# Fitting a minibinder to a DUF1440 protein

The target is a DUF1440 domain-containing protein from Ramlibacter, or possibly one domain of it. Its site is mostly helical, with hydrophobic side chains, several basic residues and some adjoining loops.

Target sequence: MVSWKQSLRDGALAGSIASILSAAVLLTHRKPAAPVNAISHWVWGDPALAKDKPSWRHTAVGYLIHHAASLFWSTLHARAWGKPRSAPQAVAQAAVTAATAAFVDYKLTPHRSTPGFEHRLTRGQLTAVYVMFAVGLALGSRRFRR

Starting binder, 75 residues long: NEEEKEERKAMAEFMLKMSEIFVIVYEAMLEEVEDDDDDDDDDDEDDEELKELLKAAIEAEKLAMEFFKKIIKAL

Here is the predicted structure of the unmutated complex.
Amino acid sequence: MVSWKQSLRDGALAGSIASILSAAVLLTHRKPAAPVNAISHWVWGDPALAKDKPSWRHTAVGYLIHHAASLFWSTLHARAWGKPRSAPQAVAQAAVTAATAAFVDYKLTPHRSTPGFEHRLTRGQLTAVYVMFAVGLALGSRRFRR
Amino acid sequence: NEEEKEERKAMAEFMLKMSEIFVIVYEAMLEEVEDDDDDDDDDDEDDEELKELLKAAIEAEKLAMEFFKKIIKAL
């Protein structure tokens, strides 16, 4: 069984890649700062959900929270699965983690603690965010130590 | 359209700057942990795991910087 210390280390790399790739999807948005600003509703409340322009107050806070949440899920991912045996297994395990994260974020999390960007993204865009998150986890997981 | 491209470029430049800041912060934290190794005989595997965590995060953010630079250049 993989230790929590090793899971944290492995999760930091995979989580960073996953965070970056999923955030890059947001650059295809018509107003790319808007979904990131929405994440900052954790700190600023519902007004952040309507902010369209980049700002240190909303955009930096939102990106920081996104990065932290990605590290959280990637650490759990590393703990649950460890190093995948093959590339298809890496993808399947990452898909399960991403689906779990979406389910928790969307069904089990209070309004204040949801990612927030679900209010600014189409369903296709939201799906792409979680798909790219899974891709990042799969890529990072190939570098896990066991 | 051109307005949307400009907004995407501005956001990509923001993300690049955020990654640069994370690298600076993580490198400062890594240096702090390395300095404490000299003074703390009670440290164990936890300090080594923290160092590895910081190094992994720095590597990932540097890759992100290259990724965002390529996006900015393409826009």

All effects on binding are predictions made by evaluating computed structures, and nothing was measured. Mutations always refer to the binder, and each design is made from and compared with the working design, the best one so far.

## The second helix

What does L53A do in the binder's second helix?

Predicted affinity rises, and this becomes the working design. The starting binder cannot be placed reliably on the target, whereas Ala53 now sits lightly against the target's Leu8, Arg9 and Ala12. A smaller side chain may let the helices approach, though there are no earlier contacts to compare.

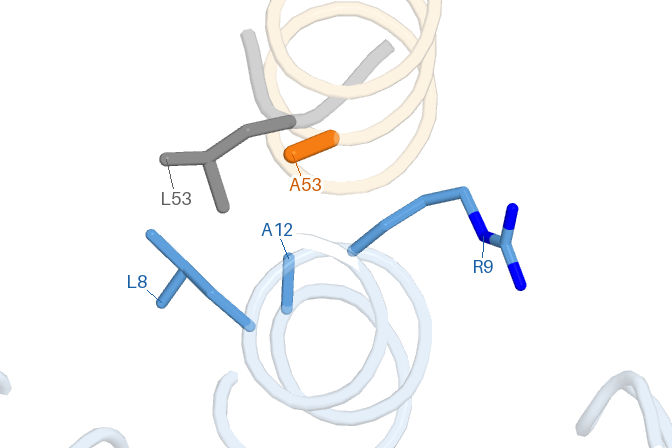
L53A beside target Leu8, Arg9 and Ala12, with the old side chain gray, the new one orange and target residues blue. Only one of the repeated predictions is pictured each time, with dashes for its possible hydrogen bonds; the discussion ignores those that don't recur across predictions.

How does A56N+E61H fare further along this helix?

Predicted binding is improved, and both mutations are kept. Asn56 retains alanine's contact with target Leu13, and its amide adds a hydrogen bond to the backbone of target Arg9. His61 trades glutamate's hydrogen bond to target His67 for packing against that residue and target Ile20, while binder Tyr26 now bonds to the histidine. Either mutation could be responsible.

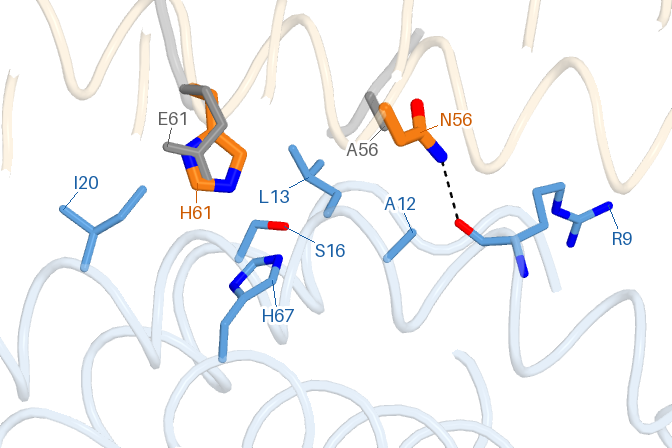
A56N+E61H with target Arg9, Leu13, Ile20 and His67.

## Around the target's Leu27, Ser16 and Ile20

What follows from A12Y in the first helix?

Predicted affinity falls sharply. Tyrosine rests on target Leu27 as alanine does, but binder Glu4 loses target Arg30, and binder Arg8 loses its packing on target Leu27 and its bond to the Thr28 backbone. The bulky ring probably pushes this end of the helix away.

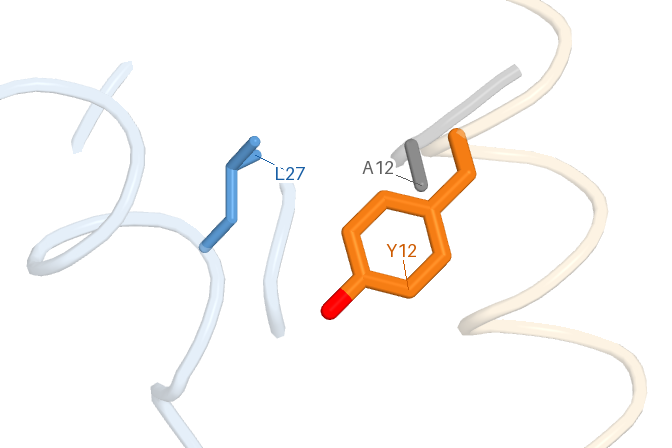
A12Y next to target Leu27.

What about K17L+A60N?

Predicted binding is reduced. Leu17 keeps lysine's contact with target Trp56. Where Ala60 only grazes the target, Asn60 hydrogen-bonds to its Ser16 and Leu13 backbone, yet binder His61 and Phe67 lose packing on target His67 and Ile20, respectively. New hydrogen bonds may not repay a poorer fit nearby.

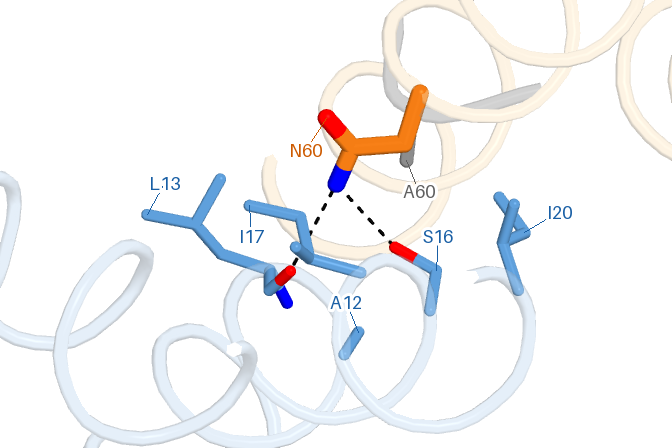
A60N among target Leu13, Ser16, Ile17 and Ile20.

How does the design respond to E4R+F67Y?

Its predicted affinity falls. Tyr67 preserves phenylalanine's packing on target Ile20 and Ala24. Arg4 has looser contact with target Arg30 than glutamate does, perhaps through charge repulsion, and binder Arg8 loses its bond to the backbone of target His29. Neither mutation can be singled out.

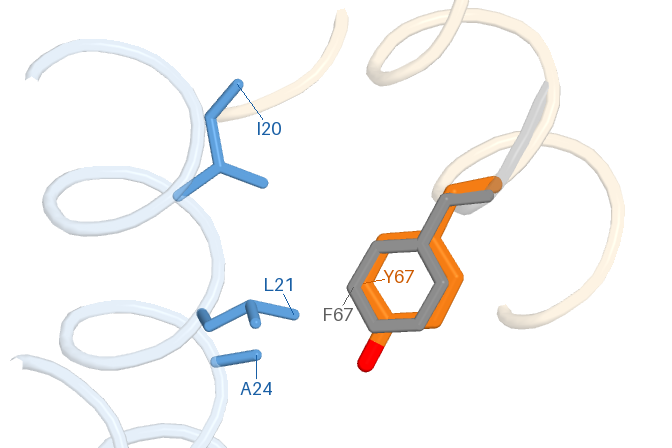
F67Y facing target Ile20, Leu21 and Ala24.

And with E4F+A53G?

The pair reduces predicted binding. Phe4 still lies against target Arg30, but Gly53 lacks the methyl group that Ala53 now sets against target Leu8 and Arg9. Binder Arg8 also loses contacts with target His29 and Pro32, so loosening on either helix could matter.

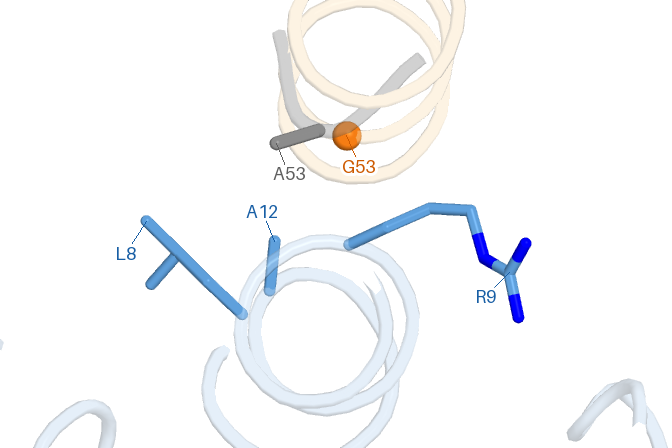
A53G near target Leu8, Arg9 and Ala12.

Where does E4D+A60V+A64T lead?

It brings a large fall in predicted affinity. Asp4 forms a salt bridge with target Arg30, Val60 settles against target Ser16 and Ile17, and Thr64 keeps alanine's contact with target Ile20. However, binder His61 and Phe67 both lose that isoleucine. Valine and threonine branch close to the backbone, which may crowd this patch or strain the helix.

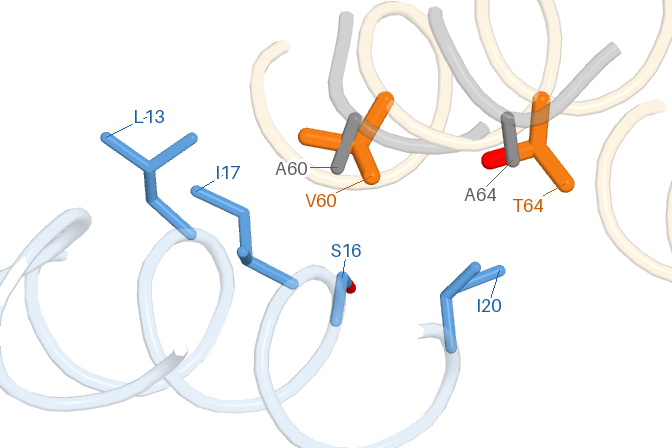
A60V+A64T opposite target Leu13, Ser16, Ile17 and Ile20.

## The first helix and the target's Arg30 loop

What does E4V do alone?

Predicted binding is essentially unchanged, so the mutation is not kept. Valine packs against target Arg30 as glutamate does. Binder Glu7 and Arg8 gain packing on target Pro32 and Thr28, respectively, without evident benefit.

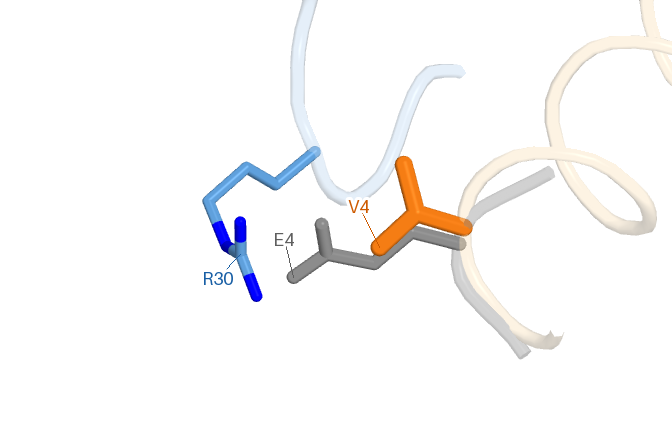
E4V beside target Arg30.

What is the effect of V25T?

Predicted affinity holds about level, and the working design stands. Neither valine nor threonine makes lasting contact with the target here, which probably explains the indifference.

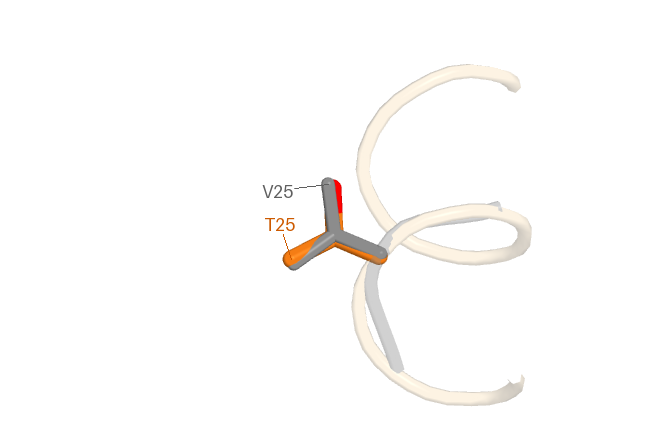
V25T, with no target residue near enough to draw.

How does E7Q+R8E turn out?

Predicted binding is greatly reduced. Position 7 only skims the target's loop before and after. Arg8, however, donates hydrogen bonds to the backbone of target Leu27, Thr28 and His29, which the shorter, negative glutamate cannot do. That loss is the likely cause, although the mutations are not tested separately.

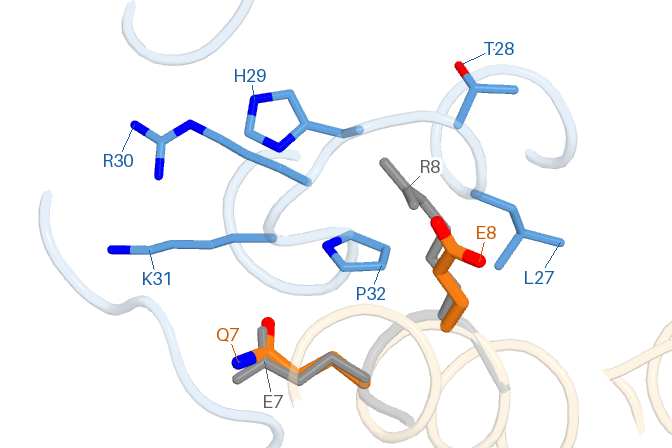
E7Q+R8E along the target from Leu27 to Pro32.

## Contacts with the target's Ile20 and Arg30

What comes of A64S+F67V?

Predicted affinity falls steeply. Ser64 touches target Ile20 much as alanine does, but Val67 loses the contacts that phenylalanine makes with target Ile20 and Ala24. Valine seems too short to reach this hydrophobic patch, though serine's polarity may also cost something.

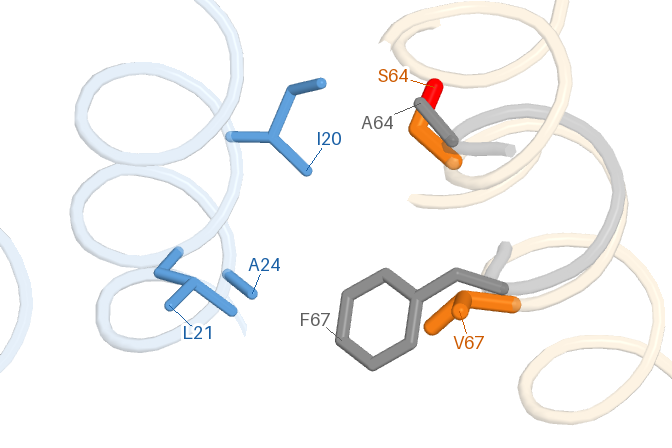
A64S+F67V with target Ile20, Leu21 and Ala24.

What happens with E4D by itself?

There is little change in predicted binding, and Glu4 stays for now. Aspartate preserves both the charge and the contact with target Arg30. This suggests that the large loss with E4D+A60V+A64T involves the mutations in the second helix.

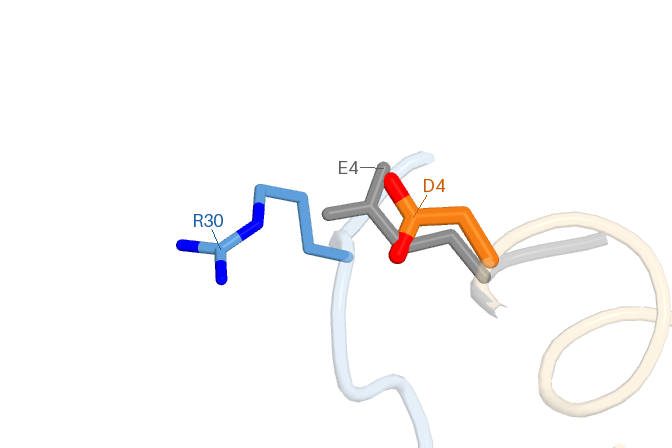
E4D next to target Arg30.

How does E4V+A64G compare?

Predicted affinity rises, making this the working design. Val4 stays on target Arg30, while Gly64 eases off target Ile20 and binder Ala60 gains packing on target Ser16. Since E4V alone is neutral, the gain appears to need A64G, alone or in combination. Removing a methyl group may let the helix sit closer.

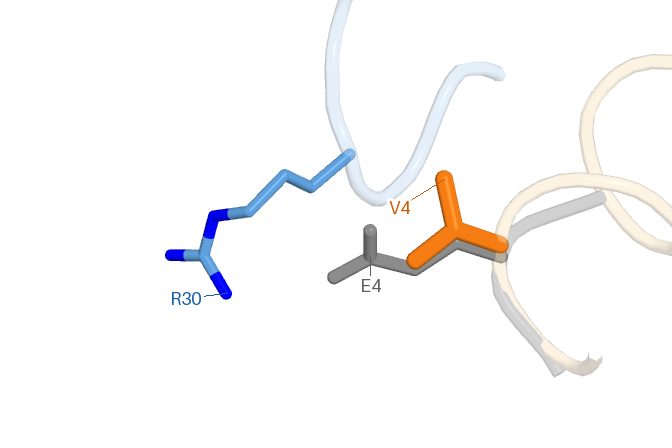
E4V shown with target Arg30.

## The target's basic patch and aromatic face

What does V4D+F14Y+E49Y change?

Predicted binding stays about the same, and the design is set aside. Asp4 gains a salt bridge to target Arg30, and Tyr14 exchanges target Tyr63 for Pro54 while bonding to the target's Ala60 backbone. Tyr49 gives up glutamate's salt bridge to target Arg9, but binder Glu52 takes it over. These gains and losses may cancel.

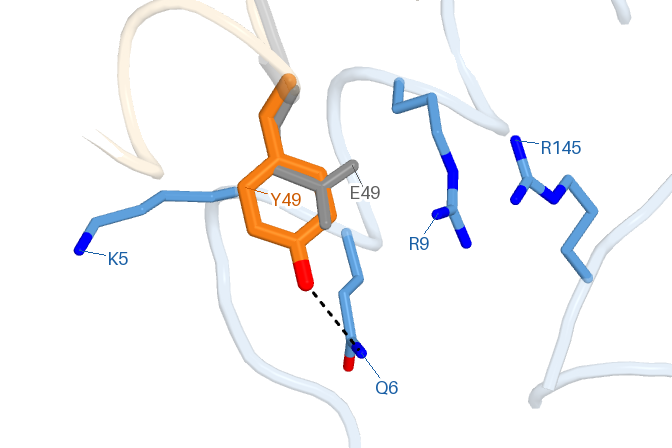
E49Y among target Lys5, Gln6, Arg9 and Arg145.

What is the result of V4Y+F22Q+E45T?

Predicted affinity falls. Tyr4 adds a hydrogen bond to target Arg30, and Thr45 loses only a faint contact with target Gln6. Phe22 lies against target Tyr63, Leu64 and His67, whereas Gln22 merely brushes the histidine. Losing that aromatic packing is a plausible cause.

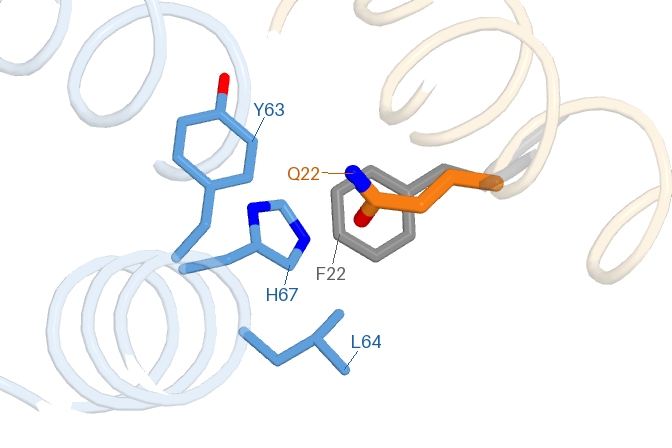
F22Q facing target Tyr63, Leu64 and His67.

How does E49Q+A53L fare?

Predicted binding is reduced. Neutral Gln49 replaces the salt bridge to target Arg9 with a hydrogen bond and loses target Lys5 and Gln6. Position 53, back to its starting leucine, shifts from target Leu8 to Ala12. The result fits a preference for alanine there, although either mutation may contribute.

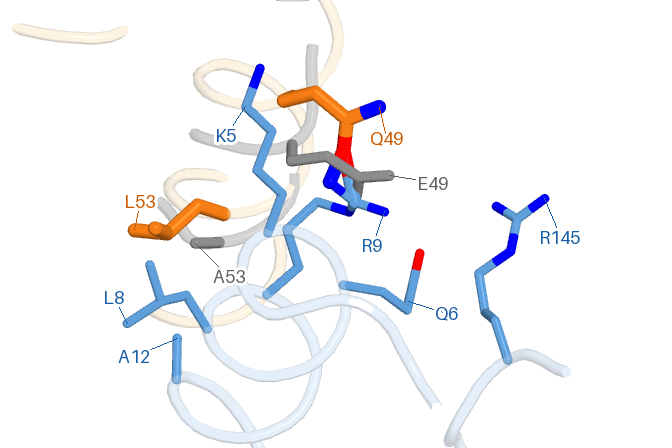
E49Q+A53L with target Lys5, Gln6, Leu8, Arg9 and Ala12.

What about D46R+E49R+F67L?

This combination lowers predicted affinity. The arginines remove salt bridges to target Lys5 and Arg9, and Arg46 puts a positive charge beside that lysine. Leu67 scarcely reaches the hydrophobic patch that phenylalanine covers. Both repulsion and lost packing could play a part.

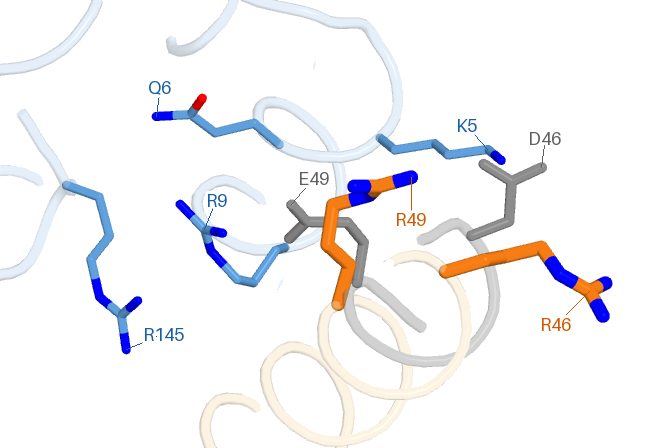
D46R+E49R near target Lys5, Gln6, Arg9 and Arg145.

What does E13K+M15F+E49L do?

Predicted binding is improved, and all three mutations are kept. Position 13 makes no lasting target contact either way. Phe15 retains methionine's contacts with target Ala23, Leu27 and Tyr63 and also reaches Val36, perhaps filling this hydrophobic patch more fully. Leu49 keeps the packing on target Lys5, Gln6 and Arg9, while the salt bridge to that arginine passes to binder Glu52. No single mutation can take the credit.

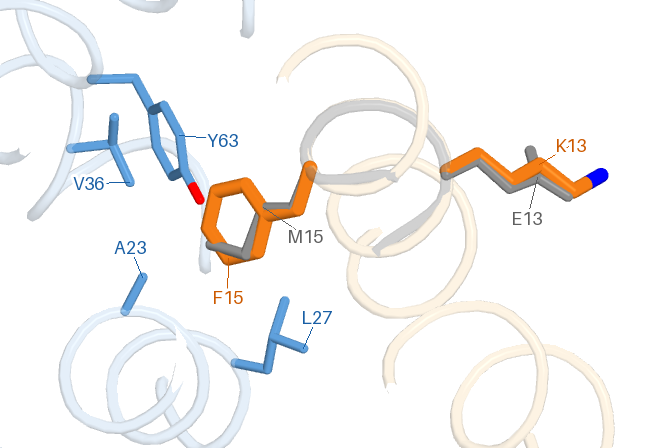
E13K+M15F, with target Ala23, Leu27, Val36 and Tyr63.

## The whole interface

The best design overall carries E4V+E13K+M15F+E49L+L53A+A56N+E61H+A64G. Its predicted binding is greatly improved over the start, and its interface is modelled with confidence.

Final sequence: NEEVKEERKAMAKFFLKMSEIFVIVYEAMLEEVEDDDDDDDDDDEDDELLKEALKNAIEAHKLGMEFFKKIIKAL

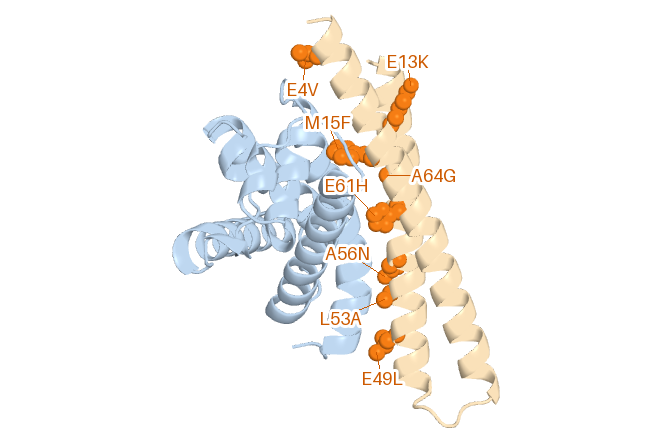
The final complex, with the target pale blue, the binder pale orange and side chains that differ from the start as orange spheres.

On the binder's first helix, the predictions favor Arg8 for bonding to the target's backbone, a small residue at 12, and large hydrophobic side chains at 11, 14, 15, 18 and 22 against the target surface around Val36 and Tyr63. Position 4 accepts glutamate, aspartate or valine.

On the second helix, they favor acidic Asp46 and Glu52 opposite the target's basic residues, a side chain at 49 that packs against that same patch, Asn56 and His61 for hydrogen bonding and packing, and Phe67 over target Ile20 and Ala24. Between these, the favored residues are small: alanine at 53 and 60, and glycine at 64.

Much of this rests on mutations made together. With that caution, the predictions argue against bulk at binder positions 12, 53, 60 and 64, against shrinking Phe22 or Phe67, against reversing the charge of Arg8, and against positive side chains facing the target's Lys5 and Arg9.